User: An arginine stands out in the patch of protein ApaG, from bacteria, that this antibody Fv is designed to cover. Here are both partners, each chain numbered sequentially from its first residue.
Target, ApaG: MHTTDSQPSARPDTPPDIEVIAVPTFLAQHSDVTQNRFVFAYSITLHNRGHEAARLLERHWIITHADGQTEVVRGPGVVGEQPLLEPGASYTYSSGAVIPTPVGTMHGDYLFVRANGERFTVPIPSFTLSIPRVLH
Starting Fv, VH and VL: VH: EVQLQESGPSLVKPSQTLSLTCSVTGDSIAADYWSWIRKFPGNKLEYMGYILFDGITMYHPSLKSRISITRDTSKNQHYLQLSSVTTEDTATYYCANDALDYWGEGTLVTVSA VL: DIVLTQSPATLSVTPGDSVSLSCRASQSVEDFLHWYQQKSHESPRLLIKYATESVSGIPSRFSGSGSGTDFTLSINSVETEDFGMYFCQQDKKFPWTFGGGTKLEIK
What does the template do around that arginine?

Reply: Both the structures and the binding outcomes here come from computation; nothing has been measured. In the starting model, the target's Arg119 meets VL Asp91 in a salt bridge, packs against VL Phe32 and Trp96, and hydrogen-bonds with VH Tyr33. Next to it, VL Lys92 pairs with target Glu118. VH covers the other side: Asp32 on target Pro76, Leu52 and Asp54 on Arg55, and Phe53 on Glu81 and Gln82. At the VL edge, Tyr50 and Glu53 hold target Arg74.

User: Start with two VH mutations: aspartate 32 to asparagine in CDR-H1, and leucine 52 to tyrosine in CDR-H2.

Reply: Predicted affinity is lower, so the template stays. Asp32 packs on target Pro76 and Leu52 on Arg55, but the mutant's placement is too uncertain to show what replaces those contacts. Asparagine removes a charge and tyrosine adds bulk and polarity; either might contribute.

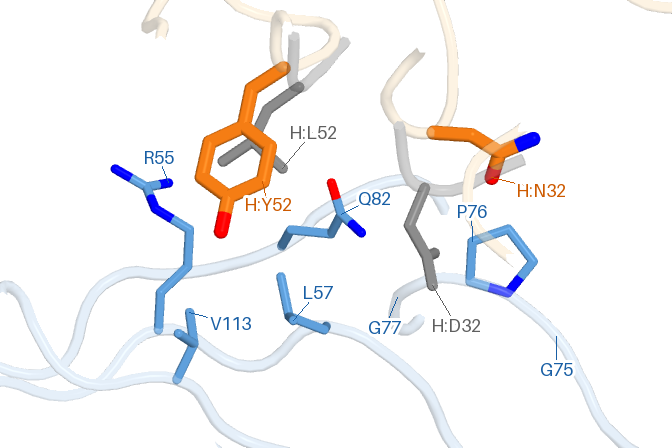
VH leucine 52 to tyrosine and aspartate 32 to asparagine near target Arg55, Leu57 and Pro76, with old side chains gray, new ones orange and target residues blue. These views use one predicted model apiece and draw its polar contacts as dashes; only those that persist from model to model count as bonds in the text.

User: What if CDR-H1 turns greasier, with VH alanine 30 to leucine and aspartate 32 to phenylalanine?

Reply: This mutant is expected to reduce affinity by a large margin, and the template is kept. Ala30 has no steady target contact, while Asp32 lies on Pro76. No reliable binding pose emerges. One plausible reason is that a large hydrophobic ring is a poor stand-in for a small, charged side chain at position 32.

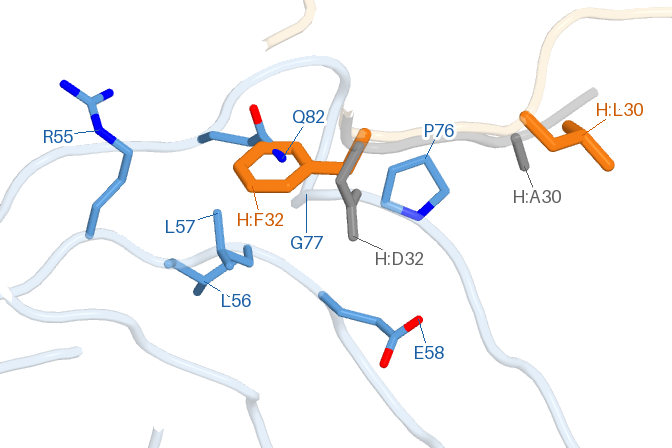
VH aspartate 32 to phenylalanine and alanine 30 to leucine, laid onto the earlier pose near target Leu57, Pro76 and Gln82.

User: Next, VH aspartate 32 to isoleucine, with aspartate 54 to tryptophan in CDR-H2.

Reply: A large predicted loss; the template is unchanged. Asp54 forms a salt bridge with target Arg55, and uncharged tryptophan cannot. That probably matters, though isoleucine 32 changes at the same time and the model gives no dependable view of the new contacts.

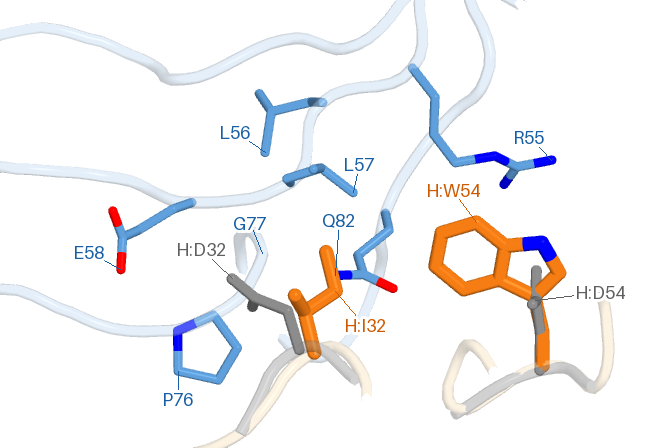
VH aspartate 32 to isoleucine and aspartate 54 to tryptophan, laid onto the earlier pose near target Arg55, Leu57 and Pro76.

User: Suppose the charge at VH 32 stays, with aspartate 32 to glutamate, while VL phenylalanine 32 in CDR-L1 goes to arginine.

Reply: The mutant scores far below the template, which remains in place. VL Phe32 packs on target Leu111, Arg119 and Phe120. Arginine would bring a positive charge towards Arg119, a likely source of repulsion. Glutamate is also longer than aspartate, and with no trustworthy pose the two effects cannot be separated.

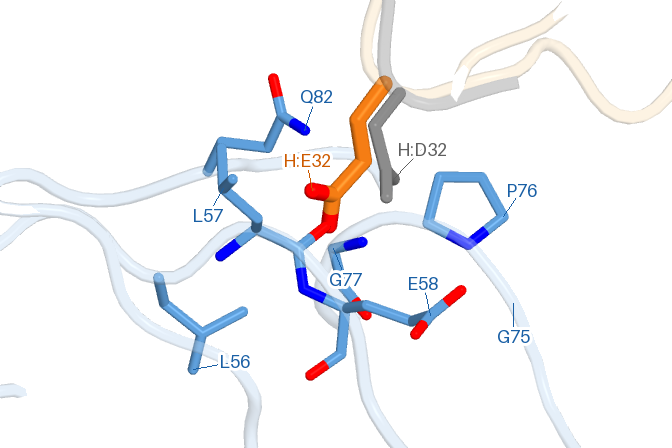
VH aspartate 32 to glutamate, laid onto the earlier pose near target Leu57, Pro76 and Gln82.

User: And VH aspartate 32 to asparagine with VL glutamate 30 to aspartate in CDR-L1?

Reply: Predicted affinity is about level, so the template is not replaced. Asn32 still packs on target Pro76, adds packing on Leu57, and its side chain hydrogen-bonds to Gln82 and to the backbone of Leu57. VL position 30 has no steady target contact before or after. The new polar contacts may simply offset the lost charge.

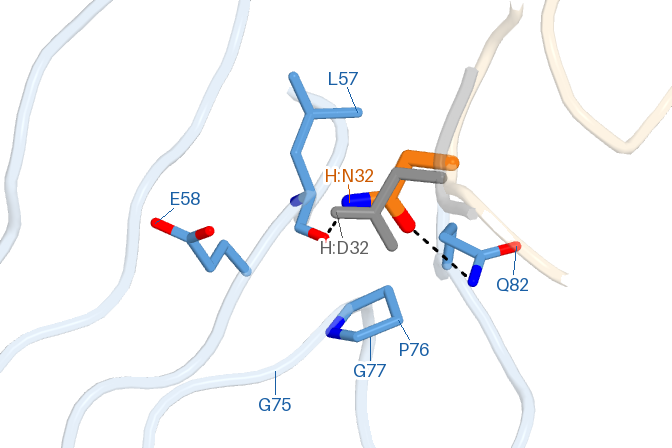
VH aspartate 32 to asparagine near target Leu57, Pro76 and Gln82.

User: Now VH aspartate 32 to leucine together with leucine 52 to valine.

Reply: The modelled interaction gets much weaker, and the template carries on. Valine is smaller than leucine, so it may cover less of target Arg55, while leucine 32 gives up the aspartate's charge. The mutant's own contacts cannot be read with any confidence.

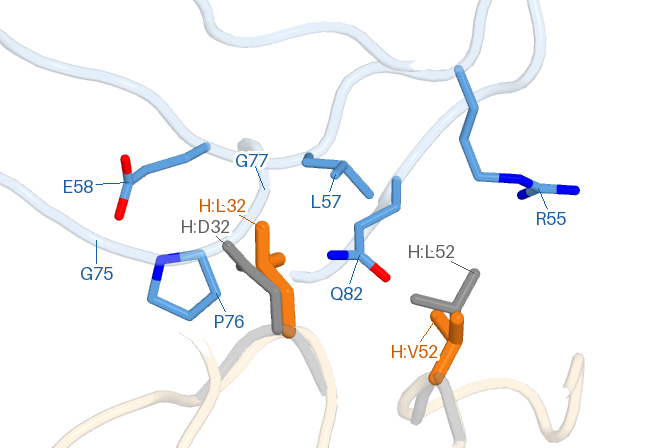
VH aspartate 32 to leucine and leucine 52 to valine, laid onto the earlier pose near target Arg55, Leu57 and Pro76.

User: What about VH aspartate 32 to asparagine with VL lysine 92 to alanine in CDR-L3?

Reply: This one is expected to reduce affinity sharply, so the template holds. Lys92 packs on and forms a salt bridge with target Glu118, and also hydrogen-bonds to the backbone of Arg119. Alanine has no charge to offer Glu118, a likely part of the loss, although asparagine 32 is present too and the pose is unclear.

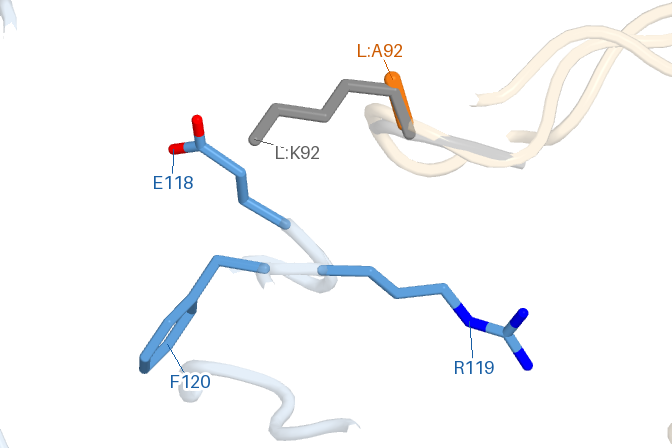
VL lysine 92 to alanine, laid onto the earlier pose near target Glu118, Arg119 and Phe120.

User: Try VH phenylalanine 53 to tryptophan in CDR-H2 and VL lysine 92 to histidine.

Reply: Again the predicted loss is large and the template survives. Phe53 packs on target Glu81 and Gln82; tryptophan is bulkier and may fit less well. The model does not place this mutant reliably, so neither mutation can be singled out.

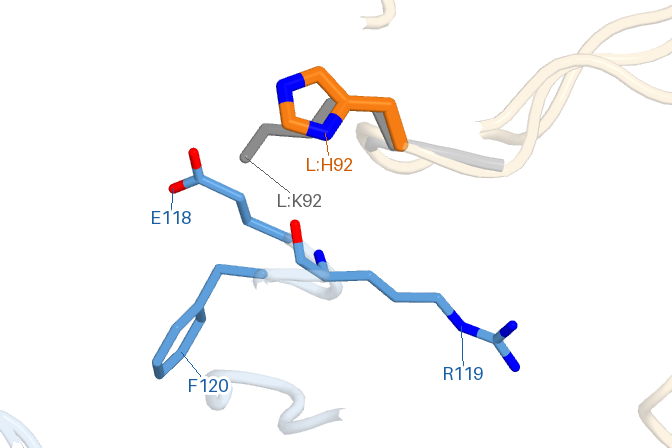
VL lysine 92 to histidine near target Glu118, Arg119 and Phe120.

User: Two more in CDR-L3: VL aspartate 91 to phenylalanine and phenylalanine 94 to tryptophan.

Reply: Predicted affinity is far lower; the template is retained. Asp91 offers target Arg119 a negative charge that phenylalanine lacks, which probably hurts. Phe94 packs on Gly117, but what tryptophan does there is hidden by an uncertain pose.

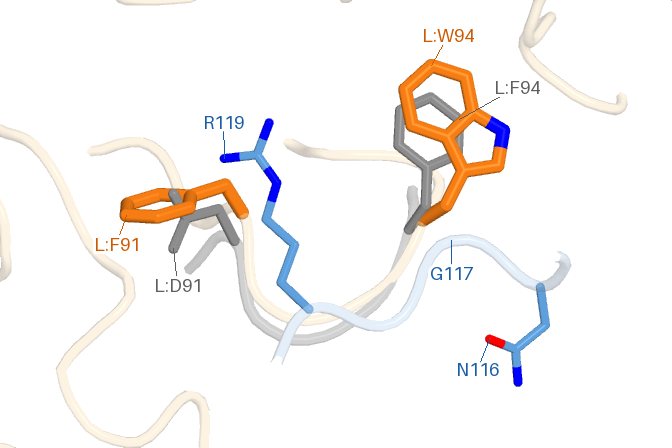
VL aspartate 91 to phenylalanine and phenylalanine 94 to tryptophan near target Asn116, Gly117 and Arg119.

User: Then VL lysine 92 to histidine, paired with tryptophan 96 to phenylalanine, also in CDR-L3.

Reply: The mutant scores above the template and becomes the new one. His92 loses the packing and salt bridge with target Glu118 but keeps its hydrogen bonds with Arg119. Phe96, a smaller aromatic, still packs on Arg119. These contacts alone do not explain the gain, and the pair was tested only together.

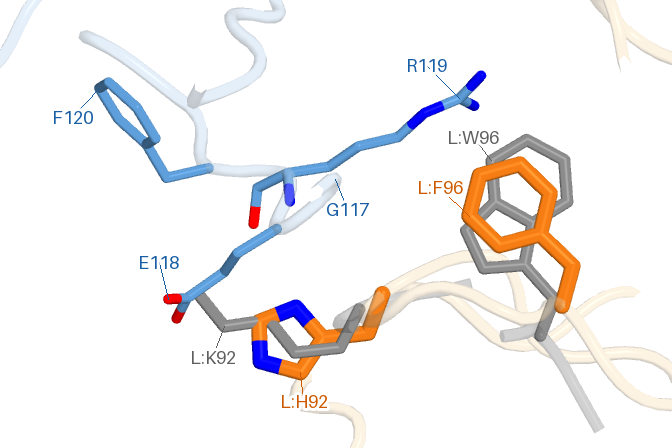
VL lysine 92 to histidine and tryptophan 96 to phenylalanine near target Gly117, Glu118 and Arg119.

User: On that template, take VH phenylalanine 53 to asparagine and VL phenylalanine 32 to methionine.

Reply: A steep predicted loss, so the template stays. There, Phe53 packs on target Pro76, Gly77, Gly80, Glu81 and Gln82, and its backbone hydrogen-bonds to Gln82. Asn53 keeps no steady contact. Met32 holds Leu111, Arg119 and Phe120 but drops Thr121. Losing a large aromatic surface at VH 53 is the likelier main cause.

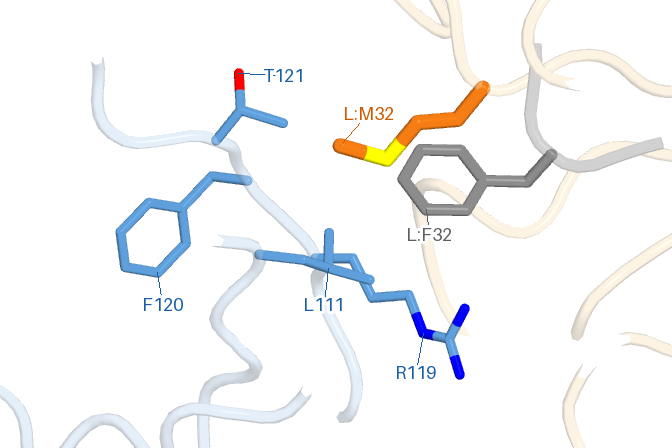
VL phenylalanine 32 to methionine near target Leu111, Arg119, Phe120 and Thr121.

User: VH aspartate 32 to asparagine again, now with VL histidine 92 to lysine?

Reply: The modelled interaction gets weaker, and the template is kept. Lys92 regains its salt bridge with target Glu118, yet Asn32 only grazes Pro76 and Gln82. The weaker hold at VH 32 may outweigh the restored charge pair, but the contacts do not settle it.

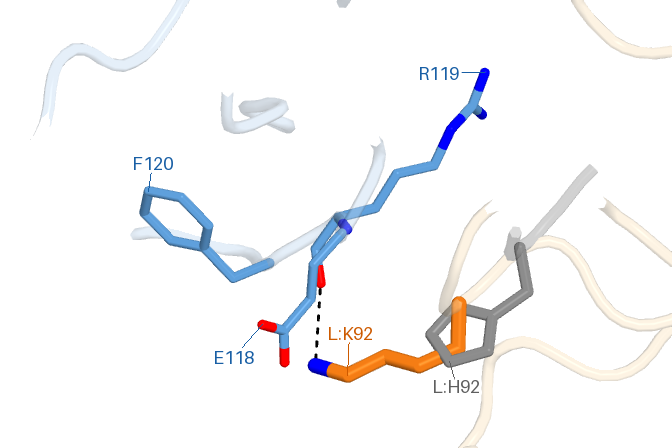
VL histidine 92 to lysine near target Glu118, Arg119 and Phe120.

User: Next, VH alanine 31 to asparagine in CDR-H1 with VL phenylalanine 94 to tryptophan.

Reply: This mutant is expected to enhance affinity and becomes the template. Asn31 has only slight contact with target Pro76, much as alanine did, and Trp94 still packs on Gly117. Elsewhere, VH Tyr33 shifts its packing to Glu58 and Pro76 and loses its hydrogen bond to Arg119, while VH Asp98 gains a salt bridge with Arg119. Trp94's larger aromatic surface may help, but that is not isolated.

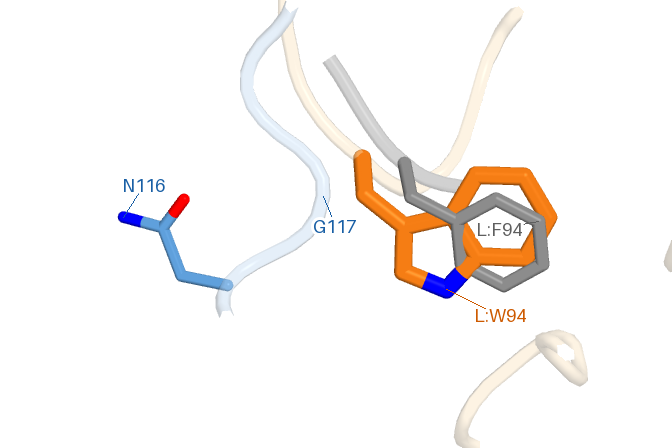
VL phenylalanine 94 to tryptophan near target Asn116 and Gly117.

User: From there, VH aspartate 98 to glycine in CDR-H3 and VL histidine 92 to lysine.

Reply: A predicted gain, and this mutant is carried forward. Asp98 has a salt bridge with target Arg119 but also sits near Glu58, a like charge; glycine gives up both. Lys92 regains the salt bridge with Glu118, and VL Lys93 packs there too. Swapping a mixed charge environment for a clean pairing is a reasonable explanation, with credit shared.

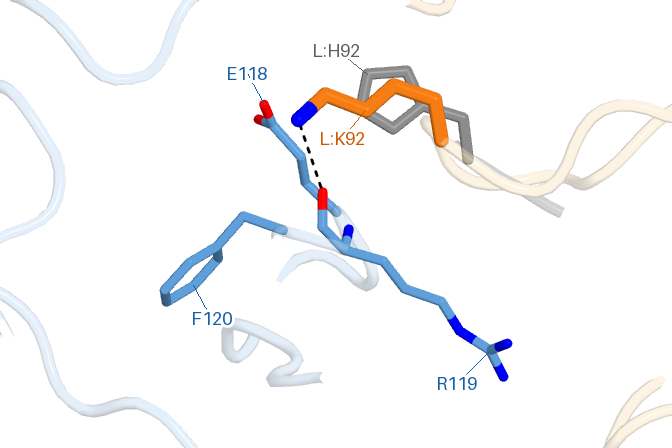
VL histidine 92 to lysine near target Glu118, Arg119 and Phe120.

User: How does VH phenylalanine 53 to tyrosine do, with VL tryptophan 94 back to phenylalanine?

Reply: Predicted affinity is lower, so the template stands. Tyr53 packs only on target Gln82, losing Phe53's wider contact and its backbone hydrogen bond. Phe94 still packs on Gly117. The added polar hydroxyl may suit position 53 poorly, though the smaller ring at 94 could also contribute.

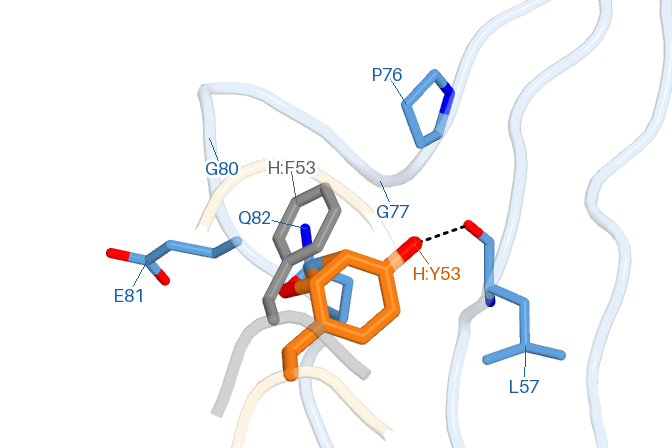
VH phenylalanine 53 to tyrosine near target Pro76, Gly80, Glu81 and Gln82.

User: And VL phenylalanine 32 to tryptophan with aspartate 91 to asparagine?

Reply: The predicted loss is large, and the template is not displaced. Trp32 keeps packing on target Leu111, Arg119, Phe120 and Thr121, whereas Asn91 has only faint contact with Arg119 in place of a salt bridge. The missing charge is the likelier culprit. Lys92 and Lys93 also let go of Glu118.

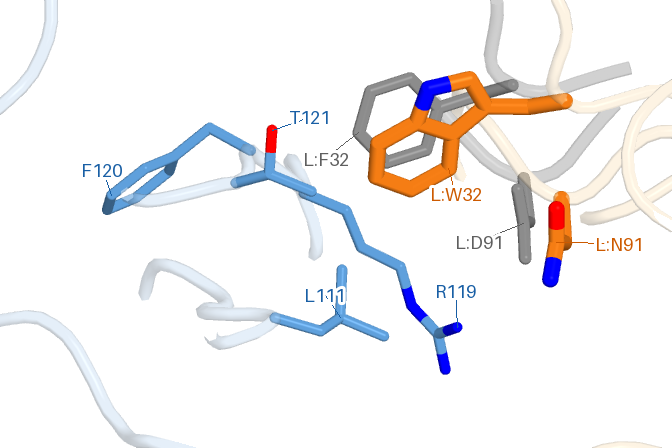
VL phenylalanine 32 to tryptophan and aspartate 91 to asparagine near target Leu111, Arg119, Phe120 and Thr121.

User: Which design comes out on top, and how does it differ from the start?

Reply: The best is the mutant that brought in VH glycine 98 and restored VL lysine 92. Against the start it carries VH asparagine 31 and glycine 98, and VL tryptophan 94 and phenylalanine 96. Its predicted affinity is far higher than the starting design's.
Final Fv, VH and VL: VH: EVQLQESGPSLVKPSQTLSLTCSVTGDSIANDYWSWIRKFPGNKLEYMGYILFDGITMYHPSLKSRISITRDTSKNQHYLQLSSVTTEDTATYYCANGALDYWGEGTLVTVSA VL: DIVLTQSPATLSVTPGDSVSLSCRASQSVEDFLHWYQQKSHESPRLLIKYATESVSGIPSRFSGSGSGTDFTLSINSVETEDFGMYFCQQDKKWPFTFGGGTKLEIK

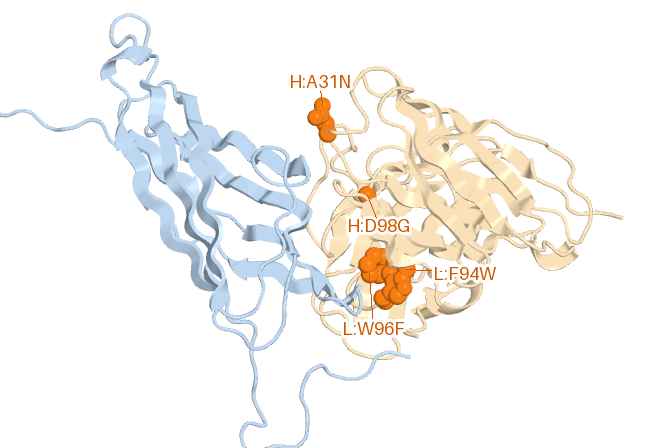
The whole final complex, with ApaG pale blue, the Fv pale orange, and the side chains that differ from the start as orange spheres.

User: So what does this target want from a binder?

Reply: The predictions favor matching its charges and covering the surface between them. For Arg119, keep a negative charge at VL 91: phenylalanine and asparagine both came with large losses, though each had a partner mutation. For Glu118, lysine at VL 92 suits the best design, but histidine also appears in improved mutants, so the salt bridge helps without being essential.

Aromatics suit VH 53 and VL 32, 94 and 96. Phenylalanine is favored at VH 53 over tryptophan, tyrosine and asparagine, and at VL 32 over arginine, methionine and tryptophan. The best design has tryptophan at VL 94 and phenylalanine at VL 96, but neither was tested alone.

At VH 32, keep the small, acidic aspartate: asparagine at best ties, and larger side chains all accompany large losses. Leucine at VH 52 and aspartate at VH 54 look worth keeping beside Arg55, on thinner evidence. Avoid putting positive charge near Arg119, and be wary of acid near Glu58. VL Tyr50 and Glu53, which meet Arg74, were never varied, so their importance is only suggested by their contacts.